The binder covered a patch of a DUF4177 domain-containing protein from Bacteroides where a helix turns into a strand, flanked by loops. The helix and strand offered small hydrophobic side chains, basic residues and exposed backbone, while the loops carried acidic groups.

Target sequence: MRKVLFIFVLMSLALSAHAQLRTVYCEMIGTGSPSGRSIKISFDFGEQKYYYKASSDNQIVDADGEVIDFSSMIDALNYMANRGWKLHTAFSAAVKGQGGAETYRYILFKEIGNGESIMDGIRLLGEYKQEQKEEKERKQAAEDTKKSGWDDVYK

Starting nanobody (VHH): QVQLVESGGGSVQPGESLRLSCQASGRTISGFAMAWYRQAPGKQRELVARIFTDGVATYGDSAWGRFTISRDNTRNTVYLQMTSLNVEDTAVYYCNGENFGGIFDPRTETYWGRGTQVTVSS

Modelled complex:
């Protein structure tokens, strides 16, 4: 019984090793208003291409491109947990001289395999804005081609 | 004991469409992130598409703009609609299911199907 169980566990570990997993981290940053009415939650995935200068652009959007208004740090954690992220550590700090404003910082981690994106199932507002700009430019180019008539000539 | 069974593979010509299905049994997929992977001869297995429990879908570079993943939790089934197929899409396609634990639970349940062959040739 123990030898069979041990073999089954080893076989499971061997399958995981073939996937070649790596650990990735992100920081979830919550800033509460002094009134306590809202929390703004932004994310830092540690890669320059997923880090935007405007802090609002580092917020997660839904499928329609609207920033997700998380009701709490726990709400945001559950969103991340559904994408395989785990909590490594959490801390908070008061902003010096600001009369009670707090910043919460949670370090999350997960394992990803080869070819998987750290952003899997997650899109930032900045990323969405760039995608919308590129889509608009493609549509304008297609419309300009139709107006020129060149598409008909070279078909 | 979760089993994933793929179907809908076959041979098609370039430019044609194909729909793959993955039937799950043993447990409902409502708590699972479901995915399609593929492996061409001599290549590493790669992510094609994933769909999370809340319906958000993501796509690998190979699926760019051509494939759509969907799920039907009432039929316990996941689909991959493939359009504009080309010869580089020839591979075995695998269904995958992952049930992530909560934020404090380090365990992840992972299940694989046996695959279905897709062949694109003229």
């Amino acid at each position: 019984m123990r030898k069979v169980l041990f073999i089954f566990v080893l076989m499971s570990l061997a399958l995981s090793a073939h996937a070649q997993l790596r650990t990735v981290y992100c920081e979830m940053i919550g800033t509460g208003s002094p009134s306590g009415r809202s929390i703004k939650i932004s994310f830092d995935f540690g890669e320059q291409k997923y880090y935007y200068k405007a802090s609002s652009d580092n917020q997660i959007v839904d499928a329609d491109g609207e920033v997700i208004d998380f009701s709490s740090m726990i709400d945001a954690l559950n969103y991340m947990a559904n994408r395989g992220w785990k909590l490594h550590t959490a801390f908070s700090a008061a902003v010096k001289g600001q009369g009670g404003a707090e910043t919460y910082r949670y370090i999350l981690f997960k394992e990803i395999g080869n070819g998987e994106s750290i952003m899997d199932g997650i899109r930032l507002l900045g990323e969405y804005k760039q995608e919308q700009k590129e889509e608009k430019e493609r549509k304008q180019a297609a419309e300009d081609t139709k107006k020129s008539g060149w598409d008909d000539v070279y078909k | 004991q979760v089993q994933l069974v793929e179907s809908g593979g076959g041979s098609v010509q370039p430019g044609e469409s194909l729909r793959l299905s993955c039937q799950a049994s043993g447990r409902t997929i409502s708590g699972f992130a479901m995915a399609w992977y593929r492996q061409a001869p001599g290549k590493q297995r790669e992510l094609v598409a994933r769909i999370f429990t809340d319906g958000v879908a993501t796509y690998g570079d190979s699926a760019w703009g051509r494939f759509t993943i969907s799920r039907d939790n009432t039929r316990n089934t996941v689909y991959l609609q493939m359009t504009s197929l080309n010869v580089e899409d020839t591979a075995v396609y695998y269904c995958n299911g992952e049930n992530f634990g909560g934020i404090f639970d380090p365990r992840t349940e992972t299940y694989w199907g046996r695959g279905t062959q897709v062949t694109v040739s003229s």

Residues are numbered sequentially along each chain, not by an antibody scheme. The binder's CDR2 loop faced target R83, E116, D120 and G121, and its CDR3 loop lay along target L77, A81, R83, G84, K86 and L87. All structures and all effects of substitutions were computed, not measured. Each mutant was made from the running best, initially the starting nanobody.

## Mutant 1: G31F+T58H

Binder G31, in CDR1, had no steady contact with the target, while T58, in CDR2, hydrogen-bonded to target D120 and lay against D120 and G121. G31F+T58H left the predicted stability about unchanged and was not kept. F31 found no lasting partner, and H58 touched D120 without the hydrogen bond, suggesting that this bond was dispensable.

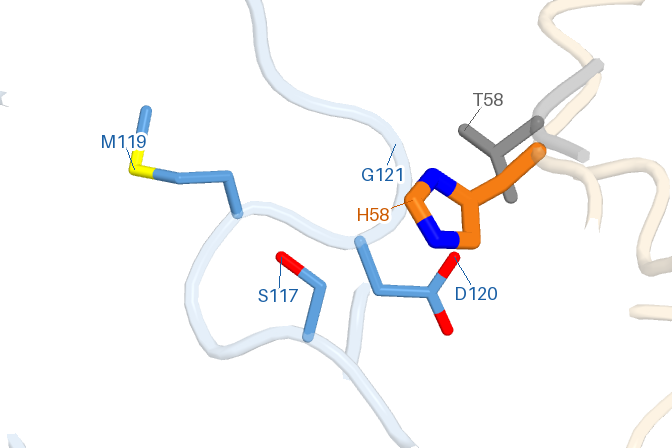
T58H beside target S117, M119, D120 and G121, with the old side chain gray, the new one orange and target residues blue. Throughout, dashed lines are the polar contacts of just the one model drawn; some don't hold up in repeat predictions, and the text doesn't count them.

## Mutant 2: N99S+F100L+I103L

In CDR3, N99 had no regular partner, F100 rested on target R83 and G84, and I103 contacted target L77, A81, K86 and L87, with a backbone hydrogen bond to L87. N99S+F100L+I103L was predicted to destabilize the complex greatly and was dropped. The mutant could not be placed reliably on the target. Both leucines preserved hydrophobic character, so shape may have mattered, but no substitution could be singled out.

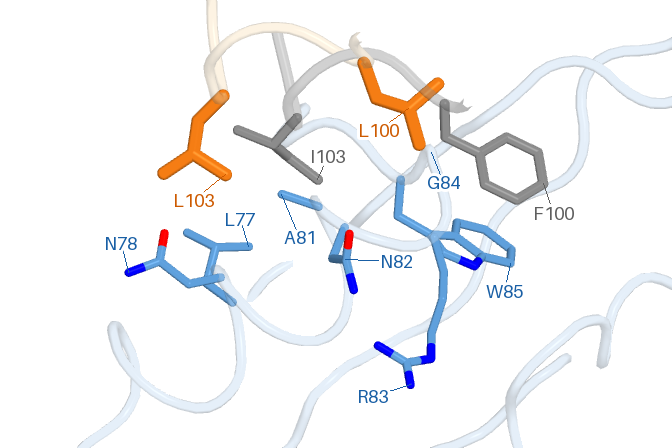
I103L and F100L near target L77, A81, R83 and G84.

## Mutant 3: F100D

F100D alone replaced the ring lying on target R83 and G84 with a short acid. A large destabilization was predicted, and the starting design remained the running best. No dependable binding geometry emerged. Although aspartate can pair with arginine, this site probably needed a broad face to cover the arginine side chain and the adjoining glycine backbone.

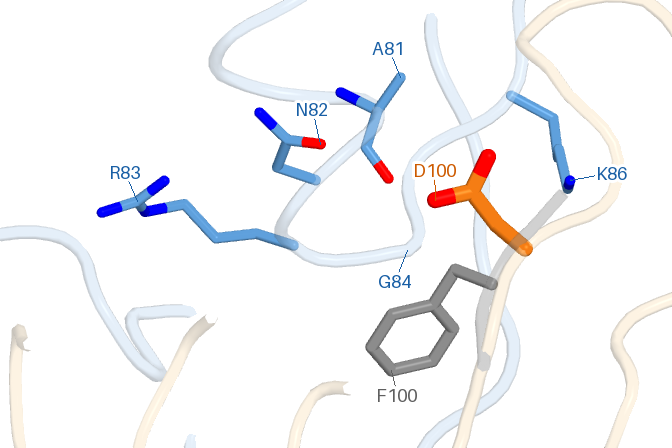
F100D with target N82, R83, G84 and K86.

## Mutant 4: T58Y

T58Y put a large aromatic residue where threonine had touched target D120 and G121 and hydrogen-bonded to D120. It was predicted to destabilize the complex severely and was set aside. The binder's position became too uncertain for contacts to explain the result. The ring may have been hard to accommodate in this version of the binder.

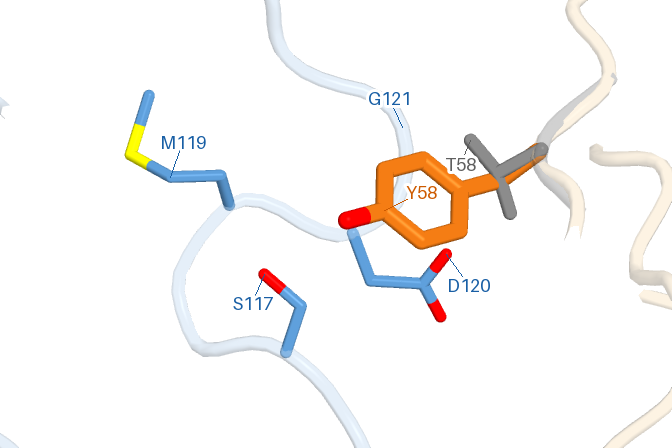
T58Y, laid onto the earlier design's pose, near target S117, D120 and G121.

## Mutant 5: I103P

I103P changed the CDR3 residue nestled among target L77, A81, K86 and L87. Proline was predicted to stabilize the complex, and this mutant became the running best. P103 packed against just L77 and A81 but kept the backbone hydrogen bond with L87, which proline can accept through its carbonyl. Since packing did not expand, the gain plausibly came from the ring holding the loop in a suitable shape.

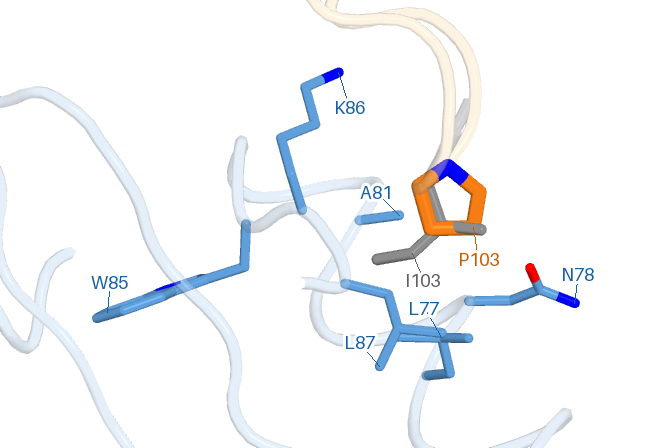
I103P among target L77, A81, K86 and L87.

## Mutant 6: F52V+T53A+F100Y

In CDR2, F52 lay against target R83, D120 and G121, and T53 grazed target N82. Binder F100 now covered target N82, R83 and G84, with its backbone hydrogen-bonded to K86. The prediction for F52V+T53A+F100Y was a less stable complex, so it was not kept. V52 reached only R83 and A53 had no steady contact, whereas Y100 retained the contacts of F100. Shrinking residue 52 was thus the likeliest cause, though it was not isolated.

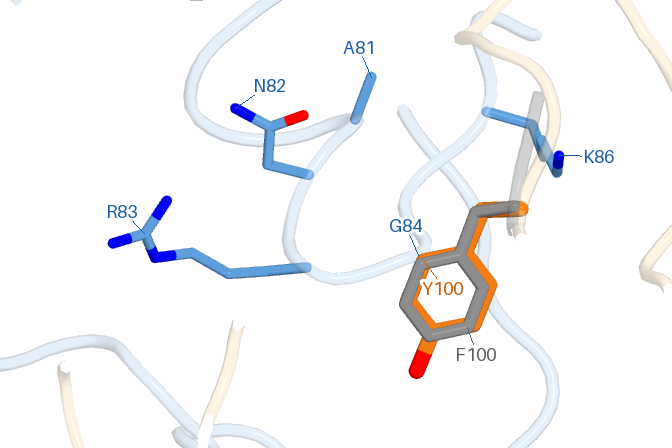
F100Y beside target N82, R83, G84 and K86.

## Mutant 7: F52Y+P106E

F52Y+P106E added a hydroxyl to the ring resting on target R83, D120 and G121, and replaced a CDR3 proline that had no consistent contact. The pair was predicted to stabilize the complex and joined I103P in the running best. Y52 preserved the packing and gained a hydrogen bond to D120, while E106 only brushed target K86 and F109. A hydroxyl donating to a carboxylate offered a reasonable explanation, but E106 may also have contributed.

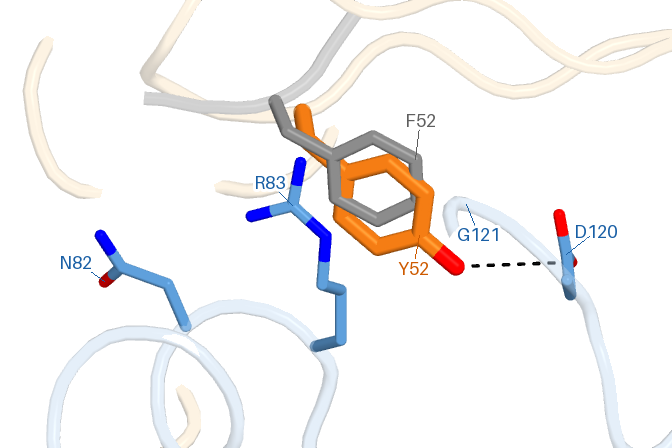
F52Y with target N82, R83, D120 and G121.

## Mutant 8: T58E+F100S+P103L

Binder T58 was hydrogen-bonded to target D120, F100 covered target N82 through G84, and P103 sat against target L77 and A81. With T58E+F100S+P103L, predicted stability fell sharply, and the running best stood. The modelled placement was too doubtful to give new contacts. Losing the ring at 100 echoed F100D, although an acid near D120 or a looser CDR3 could have added to the cost.

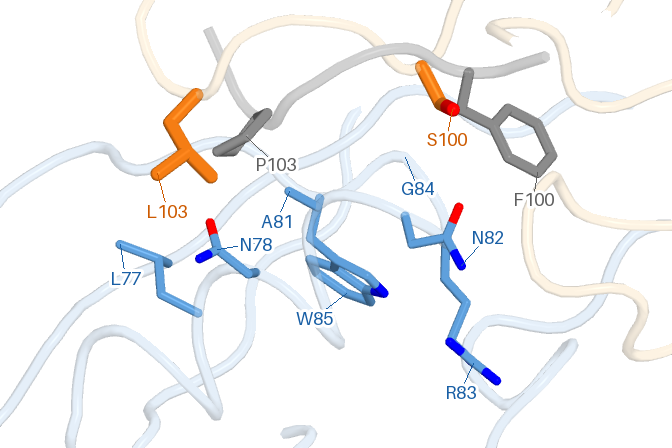
P103L and F100S near target L77, A81, R83 and G84.

## Mutant 9: D54Q+F100H+T108D

D54Q+F100H+T108D altered the CDR2 aspartate that formed a salt bridge with target R83, the phenylalanine lying on that same arginine, and a CDR3 threonine without a steady partner. It was predicted to destabilize the complex greatly and was discarded. No trustworthy arrangement of the chains was found. Neutralizing residue 54 while making the ring at 100 smaller and more polar may have weakened the hold on R83 from both loops.

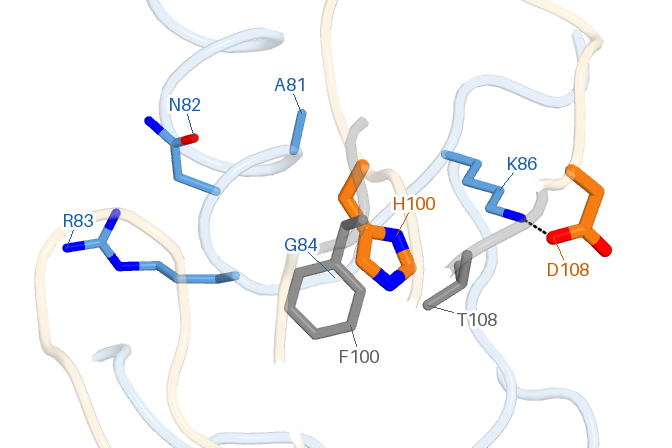
F100H and T108D, shown with target N82, R83, G84 and K86.

## Mutant 10: T53D+G55N+T58Y

Within CDR2, T53 lightly touched target N82, G55 had no persistent contact, and T58 packed against and hydrogen-bonded to target D120. T53D+G55N+T58Y was predicted to stabilize the complex, and all three were carried forward. D53 had no steady partner, N55 grazed target A63, and Y58 lay on target S117 and D120 without the hydrogen bond. Binder R50 also gained packing against D120, and binder V56 against A63.

T58Y alone had been strongly disfavored in mutant 4. Its new neighbors, or the substitutions adopted since, perhaps let the loop settle so that the ring fitted. A substitution's effect can depend on the sequence around it.

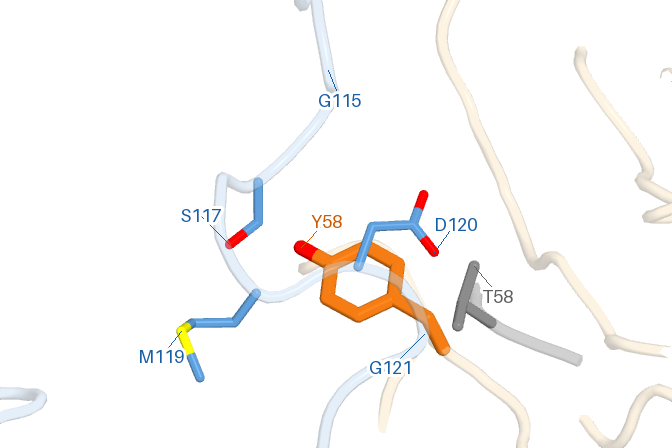
T58Y beside target G115, S117, D120 and G121.

## Mutant 11: Y58S+P103L

Y58S+P103L removed the ring on target S117 and D120 and the proline that contacted target L77, A81 and L87. The computed effect was destabilizing, and neither was retained. S58 touched D120 and hydrogen-bonded to the backbone of target G121. L103 contacted target L77, K86 and L87 but lost A81 and the backbone bond with L87. That lost pairing, the smaller surface at 58, or both could account for the decline.

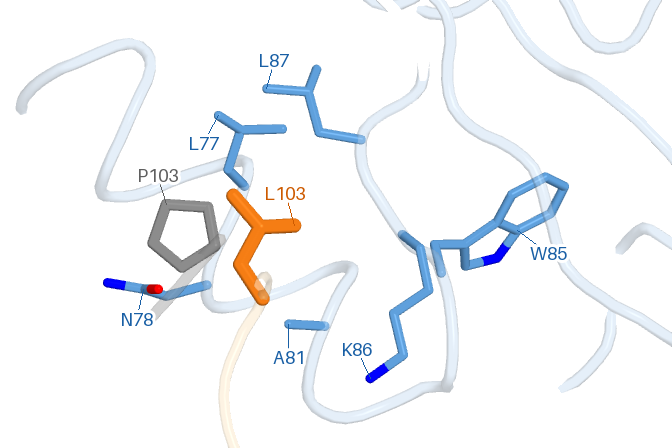
P103L among target L77, A81, K86 and L87.

## Mutant 12: Y52E+Y58F+F104Y

Binder Y52 lay on target R83 and G121 and hydrogen-bonded to D120, Y58 covered target S117 and D120, and F104, in CDR3, leaned on target L87. Y52E+Y58F+F104Y was predicted to destabilize the complex severely and was dropped. The mutant had no reliable bound position. Y52E was the most drastic change, trading a ring for a negative charge near D120, but the other substitutions could not be cleared.

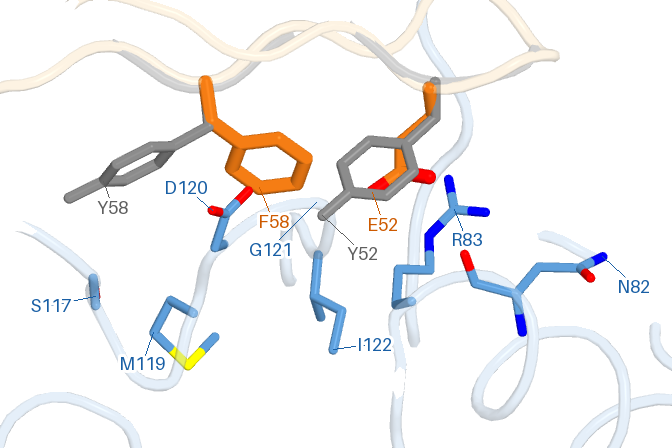
Y52E and Y58F, superimposed on the earlier design's pose, with target R83, S117, D120 and G121.

## Mutant 13: D54Y+Y58S+F100L

D54Y+Y58S+F100L replaced the salt-bridge partner of target R83, the ring on target S117 and D120, and the ring on target R83 and G84. A much less stable complex was predicted, leaving the running best unchanged.

Y54 reached target D62, I68 and Y79 and made a backbone hydrogen bond with A63. S58 hydrogen-bonded to D120, and L100 kept the contacts of F100. Binder D53 gained hydrogen bonds to target N82 and R83, V56 shifted from A63 to D62, and R50 lost its packing against D120. The new contacts apparently could not repay the loss of the salt bridge and the rings at 58 and 100.

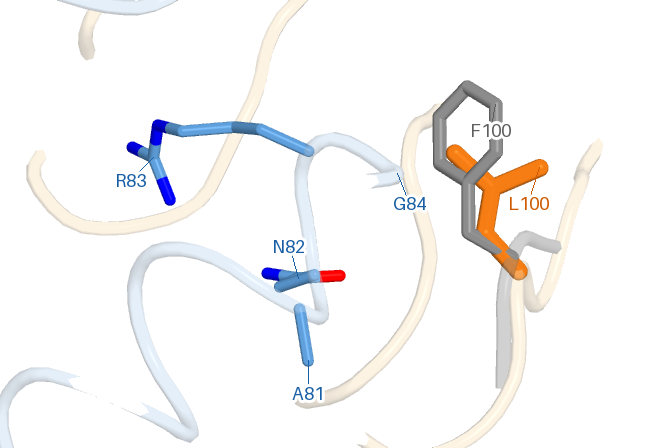
F100L near target A81, N82, R83 and G84.

## Mutant 14: Y52M

Y52M alone put a flexible chain in place of the tyrosine that contacted target R83 and G121 and hydrogen-bonded to D120. It was predicted to destabilize the complex greatly, so tyrosine stayed. M52 still touched R83 and G121 but made no bond to D120. Phenylalanine had served earlier without that bond, so the flat, rigid ring probably mattered along with the hydroxyl.

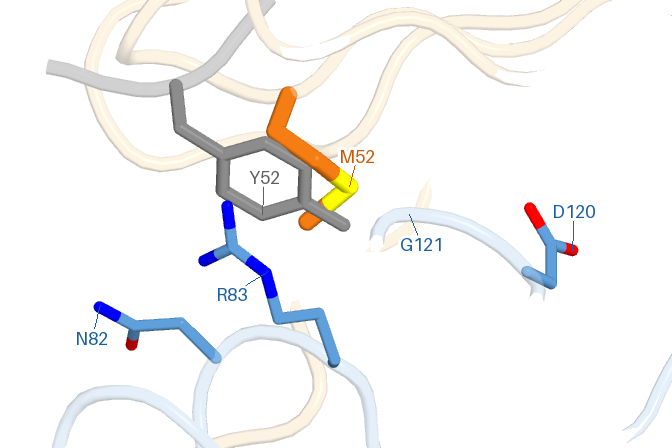
Y52M beside target N82, R83, D120 and G121.

## Mutant 15: R50Y+G102A

In CDR2, R50 packed against target D120 and formed a salt bridge with it, while in CDR3 the G102 backbone hydrogen-bonded to target K86. R50Y+G102A brought a large predicted destabilization and was not adopted. New contacts could not be assigned with confidence. Tyrosine removed the charge complementing D120, and alanine may have strained or crowded the loop; either could have been responsible.

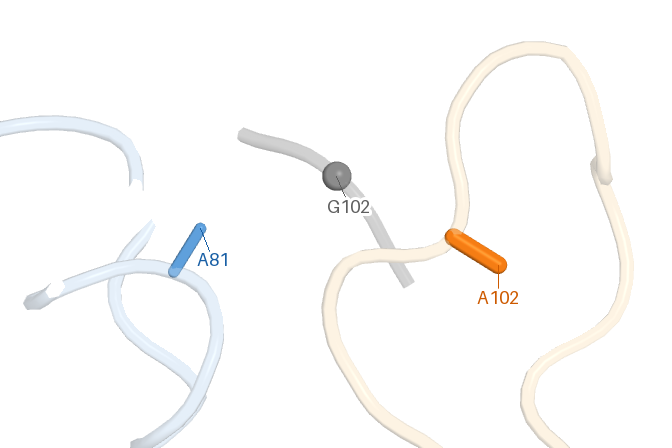
G102A, overlaid on the earlier design's pose, near target A81.

## Mutant 16: N99L

N99L changed a CDR3 residue that had no steady target contact. It was predicted neither to stabilize nor to destabilize the complex appreciably, and the running best was retained. L99 likewise found no partner. Neighboring F100 gained packing against target N82 but lost its backbone hydrogen bond to target K86, changes that may have offset each other.

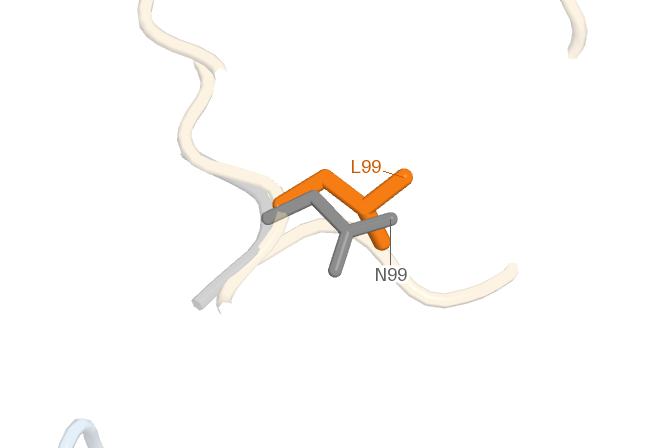
N99L, with the old binder laid onto the new pose and no target residue close enough to be drawn.

## What the predictions favored

The overall best was mutant 10, carrying F52Y+T53D+G55N+T58Y+I103P+P106E. It was predicted to form a far more stable complex than the starting nanobody, although confidence in its modelled interface was only moderate.

Final sequence: QVQLVESGGGSVQPGESLRLSCQASGRTISGFAMAWYRQAPGKQRELVARIYDDNVAYYGDSAWGRFTISRDNTRNTVYLQMTSLNVEDTAVYYCNGENFGGPFDERTETYWGRGTQVTVSS

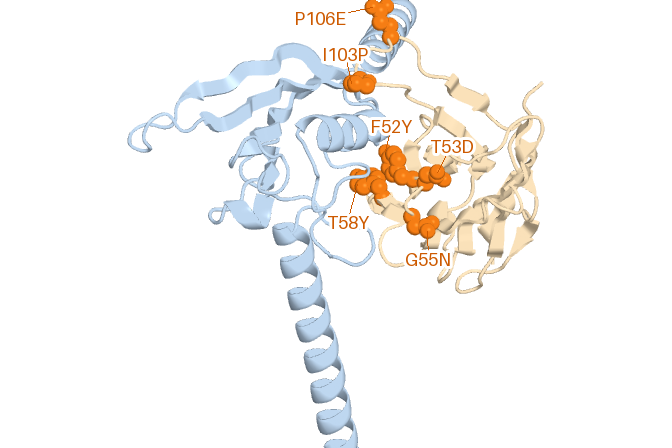
The whole final complex, with the target pale blue, the binder pale orange and side chains that differ from the start as orange spheres.

In CDR2, the predictions favored complementary charges around an aromatic residue: binder R50 paired with target D120, binder D54 paired with target R83, and a tyrosine at 52 lying on R83 and G121 while hydrogen-bonding to D120. The evidence was firmest for Y52, since R50 and D54 were changed only in combinations. Binder V56 added packing against target A63, G121 and R123, and tyrosine suited position 58 only alongside other substitutions.

In CDR3, they favored a large aromatic ring at 100 over target R83 and G84, and a proline at 103 against target L77 and A81, its backbone paired with L87. Binder F104 covered L87, and the backbones of F100, G102 and D105 hydrogen-bonded to target K86. The changes to avoid, by these predictions, were non-aromatic or acidic residues at 52 and 100 and, less certainly, leucine at 103, alanine at 102 and the removal of either salt bridge. Added hydrophobic bulk at 31 or 99, which made no steady contact with the target, brought no evident benefit.